User: The target is Spindlin-1-like, from Gnathostomata.

Target sequence: MMSKKRGRKRSSGELSDTLTPDPNSIVGVRIQHNWRERGNQSKWKGTVLDRLSVNPSLFMVKYDGFDCVYGIELFKDERVSNLQVLSESVVNNKIRIPPEAEELVGKAVEHLFEKEDGEKNEWRGMVLSRAPIMTNWYYITYEKDPVLYMYQLWDDYADGDLRILPEAGNLCLTKGD

Starting minibinder: QLLNYDFGDNAEVLFQRTYRDEDDGEEYTVTRYLVKEDGEKYFVIQRENVETGEATLQVYALR

A model of the two together, with the target as the first chain:
């Protein structure tokens, strides 16, 4: 005689612990996805910093291990697959932020980077703003590379790798012939 | 089309530089702007082909 298990369901505790990606709630969370380029596939993990109001299909992302800020159409770009929201918290470590943190914004700086051979290379840059979400970080752009970077600049300052220039000036020439 | 007019007094040029691209041999002027408009701030990268005048913009909101 076979008994029918009417009205009994498995525990609701078998629901996925991974949040479904939603463009309206993804800012401020940790994500992971595949990236396909030239037949190669790689896995990328990062933090979604912002959604652009001027182009809401674009999201600004900081990927682990990369210093550039990326603008990606996370939900439309064909190179992006398997987009997942991770349950990890965004870590905002307490760091040595002086009381004058906003005073760094708008400054010209010289930022020292260590090359593979141990020598330091000096990049002139402009500090643009504090980064959203990752509030110990600053958006910065450099004369040598015309993209958006972000760093924990007060850590670099404490290590002697950041010199704040006394006056912000136009660091490039106007457009010429 | 994000910012298709001149920026006027709302923009500050941070860096500008002209270079020749090694891949296509053409000359480009790249200009980085800080743009303040209606209480909002933007970082804008403009890349213009010197010979054709064609330009692209990358726009980042600053908080």
């Amino acid at each position: 005689m076979m008994s029918k298990k009417r009205g009994r369901k498995r525990s609701s505790g078998e629901l996925s612990d991974t949040l479904t990606p939603d463009p309206n709630s993804i800012v401020g969370v940790r994500i992971q996805h595949n990236w396909r380029e030239r037949g190669n596939q790689s896995k990328w993990k990062g933090t979604v910093l912002d959604r652009l109001s001027v182009n809401p299909s674009l999201f600004m992302v900081k990927y682990d291990g990369f210093d550039c800020v990326y603008g990606i159409e996370l939900f439309k770009d064909e190179r992006v697959s398997n987009l997942q929201v991770l349950s990890e918290s965004v870590v905002n470590n307490k760091i040595r932020i002086p009381p004058e943190a906003e005073e760094l914004v708008g400054k010209a700086v010289e930022h020292l980077f260590e090359k593979e051979d141990g020598e330091k290379n000096e990049w002139r840059g402009m500090v643009l703003s504090r980064a959203p979400i990752m509030t110990n970080w600053y958006y910065i752009t450099y004369e040598k590379d015309p993209v958006l970077y972000m760093y924990q600049l007060w850590d670099d300052y404490a290590d002697g790798d950041l010199r704040i220039l006394p006056e912000a000036g136009n660091l490039c020439l106007t457009k010429g012939d | 089309q994000l910012l298709n007019y001149d920026f006027g007094d709302n923009a500050e040029v941070l860096f500008q530089r002209t270079y020749r691209d090694e891949d296509d041999g053409e000359e480009y002027t790249v200009t980085r702007y800080l743009v303040k408009e209606d209480g909002e701030k933007y970082f804008v990268i403009q890349r213009e082909n010197v010979e054709t005048g064609e330009a692209t913009l990358q726009v980042y909101a600053l908080r």

All structures and outcomes discussed here are computed predictions, plausible but not verified by experiment.

The first round makes L14V and L62Y in the binder. What happens?

Expert: Binder Leu14 forms a backbone hydrogen bond with target Leu171, while the loop residue Leu62 rests against target Leu128, Ser129 and Tyr139. The variant is predicted to bind about as well as the starting design, which remains the incumbent. The binder sits differently, and neither new residue keeps a steady contact, so this tie says little about how they would fit the original arrangement.

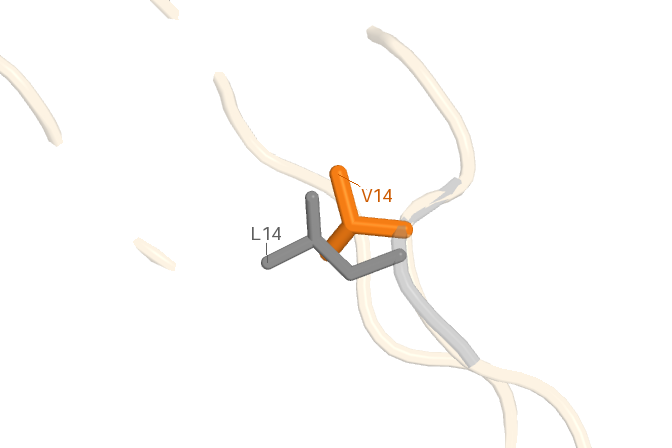
L14V, with the old binder laid onto the new pose; old side chains are gray, new ones orange and target residues blue, though none is near enough to draw here. Throughout, dashed lines are the polar contacts of just the one model drawn; some don't hold up in repeat predictions, and the text doesn't count them.

User: What about Q16H with I45A?

Expert: Gln16, on the binder's first strand, touches target Lys175, and Ile45, on the third, meets target Val147. Predicted binding is far worse, and the binder cannot be placed reliably. Alanine may be too short to reach Val147, but either mutation could be responsible.

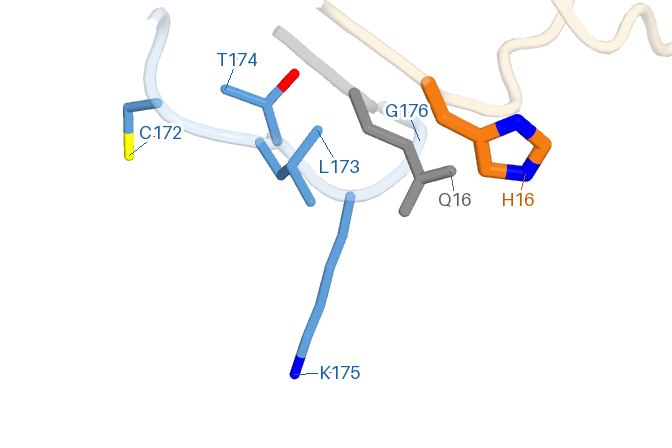
Q16H beside target residues Cys172 through Gly176.

User: How do R17Y and A61I fare?

Expert: Binder Arg17 grazes target Glu143 and Lys144, and Ala61, on the fourth strand, just reaches target Asp50, Leu52, Met60 and Tyr139. This pair is predicted to bind much worse, with no dependable pose. Losing a positive charge near Glu143 could matter, as could crowding from the branched isoleucine.

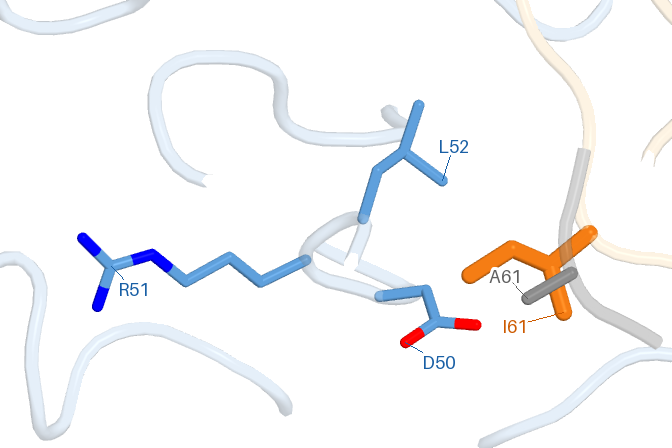
A61I with target Asp50, Arg51 and Leu52.

User: And Q16I together with Y42F?

Expert: Binder Gln16 lies against target Lys175, and Tyr42, on the third strand, against target Val54. Predicted binding is essentially unchanged, so the incumbent stays. Ile16 only brushes target Cys172 and Leu173, Phe42 has no lasting contact, and binder Arg63 comes away from target Pro132. The lost contacts therefore seem to contribute little.

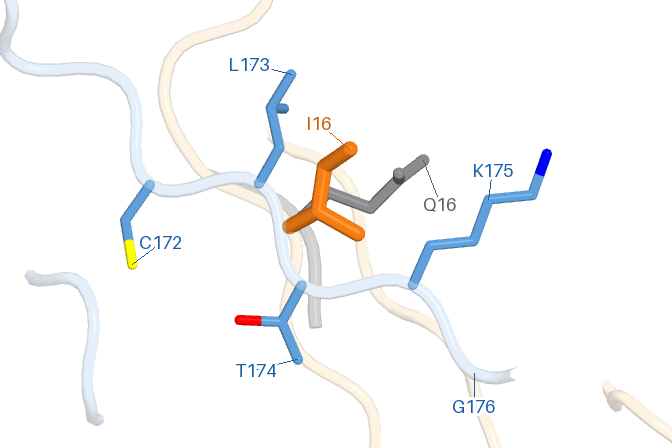
Q16I alongside target residues Cys172 through Gly176.

User: What does A61F do alone?

Expert: Binder Ala61 sits at the edge of contact with target Asp50, Leu52, Met60 and Tyr139. With phenylalanine there, the design is expected to bind far worse, and no convincing placement emerges. The ring probably needs more room than this spot offers, which would also fit the earlier result with isoleucine.

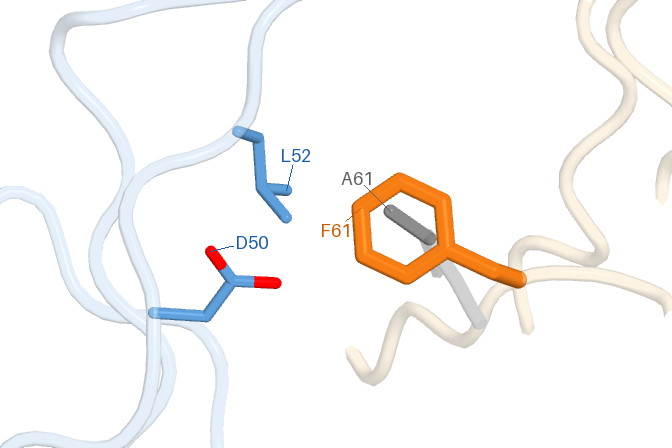
A61F next to target Asp50 and Leu52.

User: The next round combines I45L and R63K. What follows?

Expert: Binder Ile45 contacts target Val147, while the terminal Arg63 forms a salt bridge with target Asp50 and leans on Pro132. The variant is predicted to bind much worse, and its position is uncertain. Leucine keeps the hydrophobicity but moves a branch, and lysine keeps the charge but lacks arginine's flat hydrogen-bonding group. Either difference might matter.

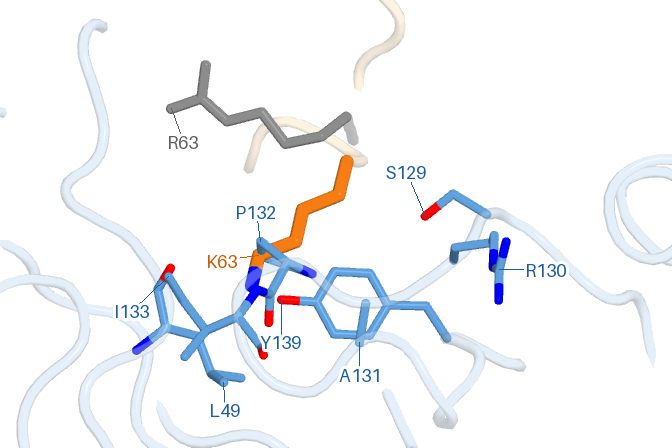
R63K, laid onto the earlier design's pose, with target residues including Ser129, Pro132 and Tyr139.

User: What if both arginines become phenylalanine, in R32F and R63F?

Expert: Arg32, on the binder's second strand, hydrogen-bonds to target Thr141 and the backbones of Tyr142, Glu143 and Asp145, and touches Pro146. Binder Arg63 meets target Asp50 and Pro132. Modelled binding is far worse, without a reliable pose. Phenylalanine can supply neither those hydrogen bonds nor the salt bridge, and its rigid ring may fit poorly, though the two sites cannot be judged separately.

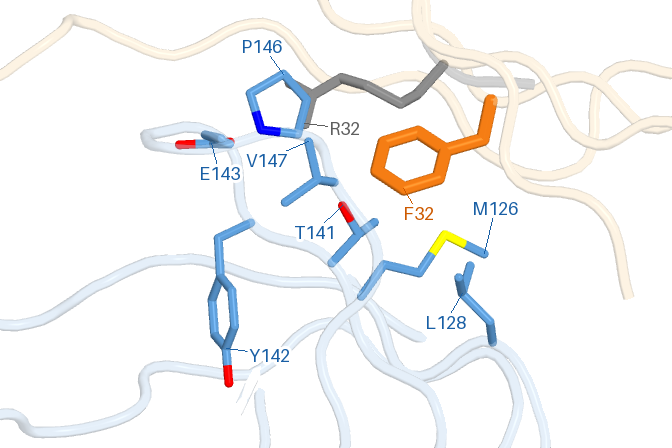
R32F with target residues including Thr141, Tyr142, Glu143 and Pro146.

User: What about Q58E?

Expert: Gln58, on the binder's fourth strand, has no persistent contact with the target. The variant is predicted to bind far better and becomes the incumbent, carrying Q58E forward. Glu58 has no persistent contact either, so the contacts do not explain the gain. The added negative charge might act at a distance or steady the binder's own fold, but that is conjecture.

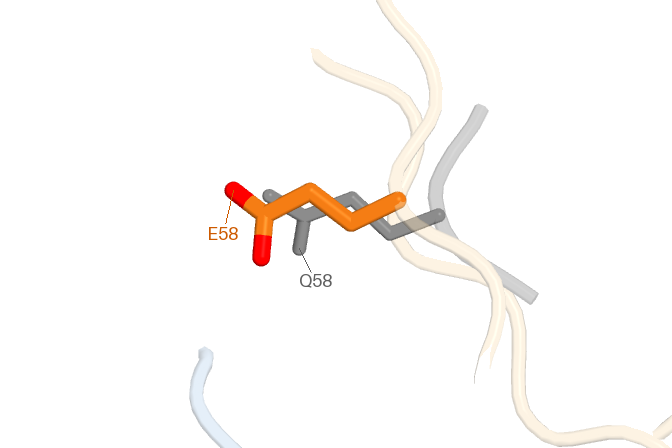
Q58E, with no target residue close enough to draw.

User: On that background, how does I45L fare by itself?

Expert: Binder Ile45 still rests on target Val147. The change to leucine is predicted to make binding far worse, leaving no trustworthy pose. Since the two residues are isomers, shape is the likely issue: among the present neighbours, isoleucine's branching may fit where leucine's does not.

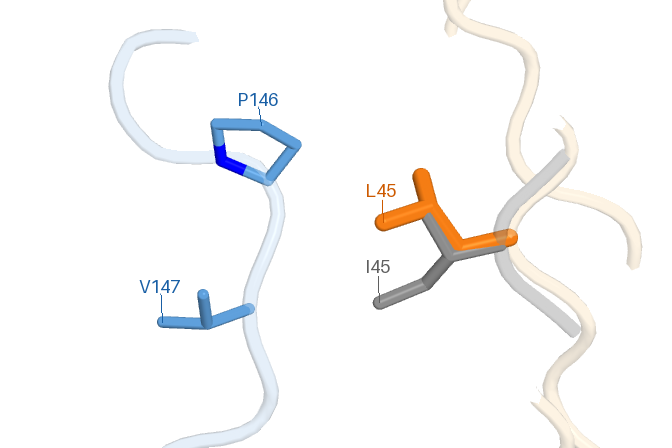
I45L, laid onto the earlier design's pose, with target Pro146 and Val147.

User: And K36A with I45K?

Expert: Lys36, on the binder's second strand, makes no regular target contact, whereas Ile45 covers target Val147. This variant is expected to bind much worse than the incumbent and cannot be placed with confidence. A charged lysine against hydrophobic valine is the more obvious suspect, although K36A may contribute.

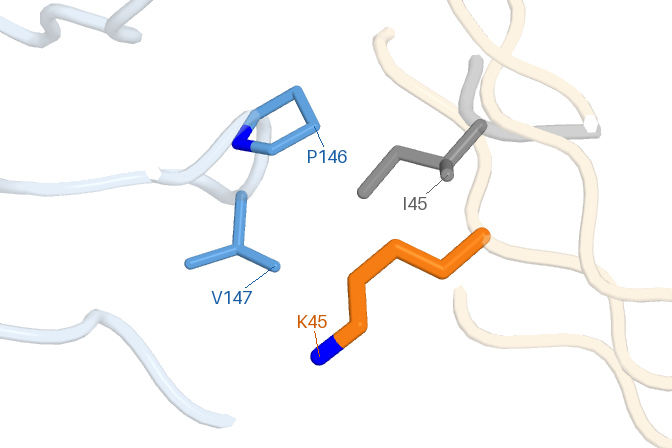
I45K near target Pro146 and Val147.

User: What happens with F43V?

Expert: Phe43, on the binder's third strand, nestles against target Leu128, Thr141 and Leu148. Predicted binding becomes far worse, and no clear pose remains. Valine is hydrophobic too, but probably too short to span the patch that the ring covers.

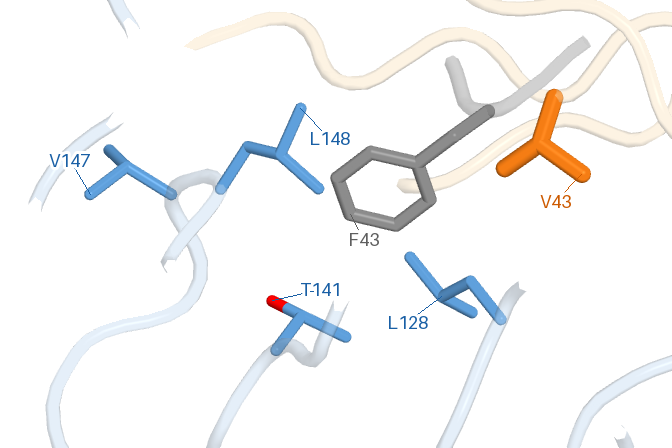
F43V with target Leu128, Thr141, Val147 and Leu148.

User: What about a larger side chain there, F43W?

Expert: This replaces the same ring on target Leu128, Thr141 and Leu148. It too is predicted to bind far worse, again with no dependable placement. Tryptophan may overfill the space. Taken with valine, the result suggests a site closely matched to phenylalanine's size and shape.

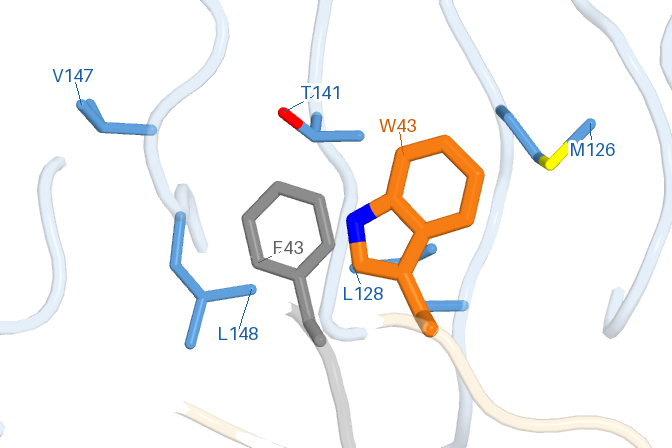
F43W with target Met126, Leu128, Thr141, Val147 and Leu148.

User: How does L14V do when paired with L62T?

Expert: In the incumbent, binder Leu14 skims target Leu128 and Leu173, and Leu62 lies on target Leu128, Ser129 and Tyr139. The pair is predicted to bind much worse. The binder shifts, with Val14 just reaching target Thr174 and Lys175, and Thr62 only grazing Leu128 and Ser129. Small, polar threonine plausibly gives up useful packing. L14V also appears in the neutral first round, which points toward L62T, but the different background and partner leave that uncertain.

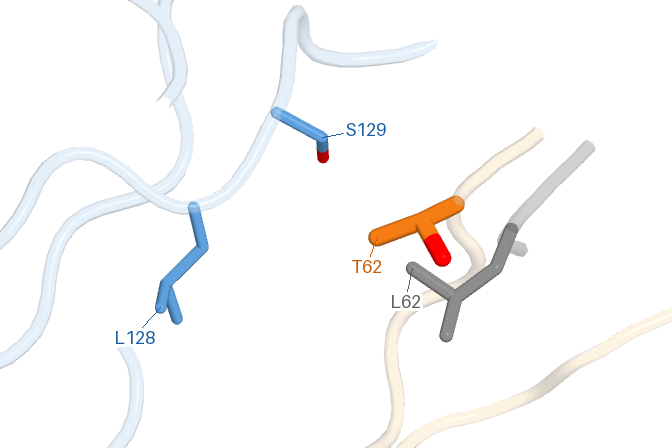
L62T, with the old binder laid onto the new pose, beside target Leu128 and Ser129.

User: What comes of R32S with I45L?

Expert: Binder Arg32 hydrogen-bonds to target Thr141 and the backbones of Tyr142, Glu143 and Asp145, and presses against Glu143 and Pro146. Binder Ile45 touches target Val147. The combination is predicted to bind better, and both mutations join Q58E in the new incumbent.

Ser32 keeps only the Pro146 contact, Leu45 rests on Val147, and binder Phe43 now reaches Val147 too. Because I45L alone fares far worse on the same background, its effect depends on position 32. Removing the long arginine may let the hydrophobic residues settle around the target loop, offsetting the lost hydrogen bonds. Whether R32S would help alone is unknown.

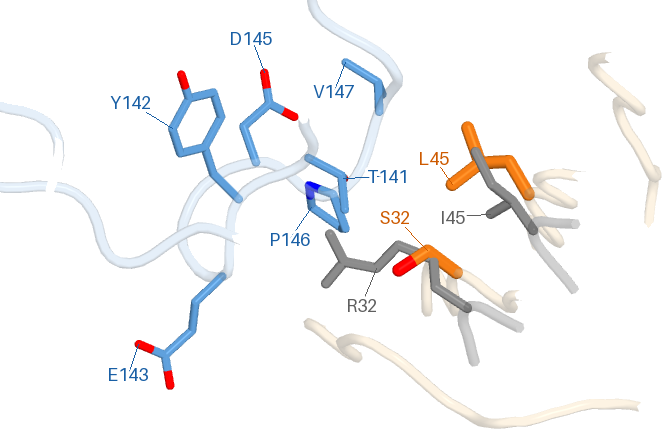
R32S and I45L with target Thr141, Tyr142, Glu143, Asp145, Pro146 and Val147.

User: What do L14M and R17Y do?

Expert: Binder Leu14 now lightly touches target Leu128, Thr141 and Leu171, while Arg17, also on the first strand, lies along target Lys144 and Pro146. Computed binding is far worse, with no reliable pose. Both variants containing R17Y fare badly, hinting that flexible, charged arginine suits this loop better than a stiff ring, but neither isolates that mutation.

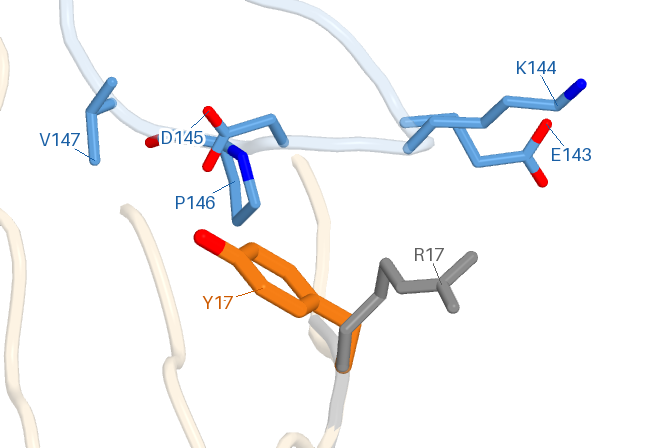
R17Y, laid onto the earlier design's pose, with target residues Glu143 through Val147.

User: And Y60P?

Expert: Tyr60, on the binder's fourth strand, fits against target Met60, Val69, Tyr70 and Leu148. The proline variant is predicted to bind far worse, and its placement is unresolved. Proline removes a broad aromatic surface and lacks the backbone hydrogen used in strand pairing, so both packing and fold may suffer.

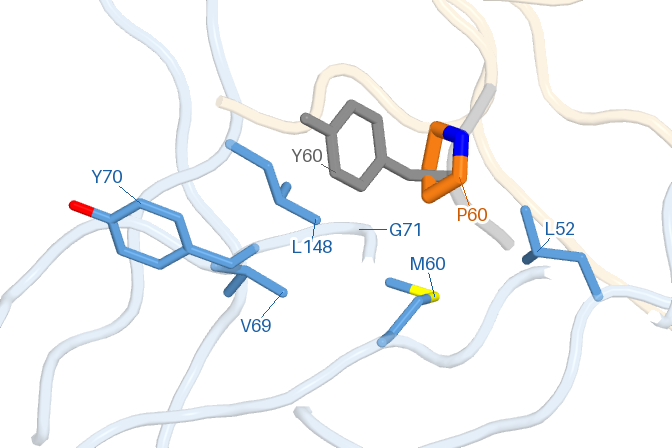
Y60P with target residues including Met60, Val69, Tyr70 and Leu148.

User: Which design is best overall?

Expert: The incumbent carrying R32S, I45L and Q58E. It is predicted to bind far better than the start, with a confidently modelled interface.

Final sequence: QLLNYDFGDNAEVLFQRTYRDEDDGEEYTVTSYLVKEDGEKYFVLQRENVETGEATLEVYALR

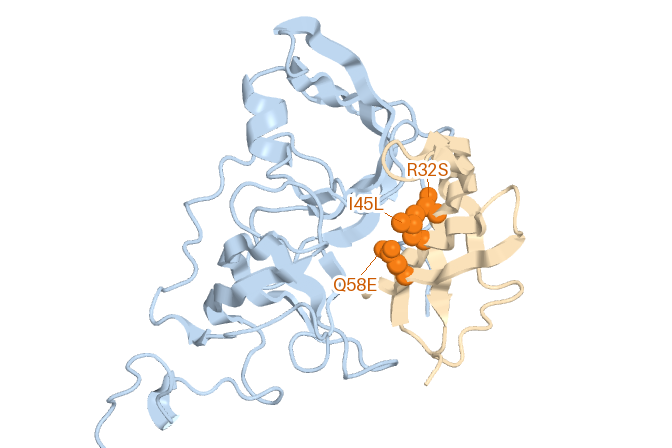
The final complex, with the target pale blue, the binder pale orange and the side chains changed by R32S, I45L and Q58E as orange spheres.

User: What does this target want from a binder?

Expert: The predictions favor a sheet of closely fitted hydrophobic side chains. Binder position 43 wants phenylalanine against target Leu128, Thr141, Val147 and Leu148, and binder Tyr60 covers target Met60, Val69, Tyr70 and Leu148. Binder Phe15, never varied, adds a ring against target Gly125, Met126 and Thr141 through Glu143.

At the target loop from Lys144 to Val147, the predictions favor small Ser32 together with aliphatic Leu45 on the binder, and probably Arg17. Near the binder's end, they favor glutamate at 58, for reasons the contacts leave open, and small Ala61 against target Leu52. Less certainly, they support keeping binder Leu62 on target Leu128 and Tyr139, and binder Arg63 paired with target Asp50.

They argue against shrinking or enlarging binder Phe43, adding bulk at 61, placing proline at 60, or using Leu45 while Arg32 remains. Alanine and lysine at 45 also look unfavorable, though each appears only alongside another mutation.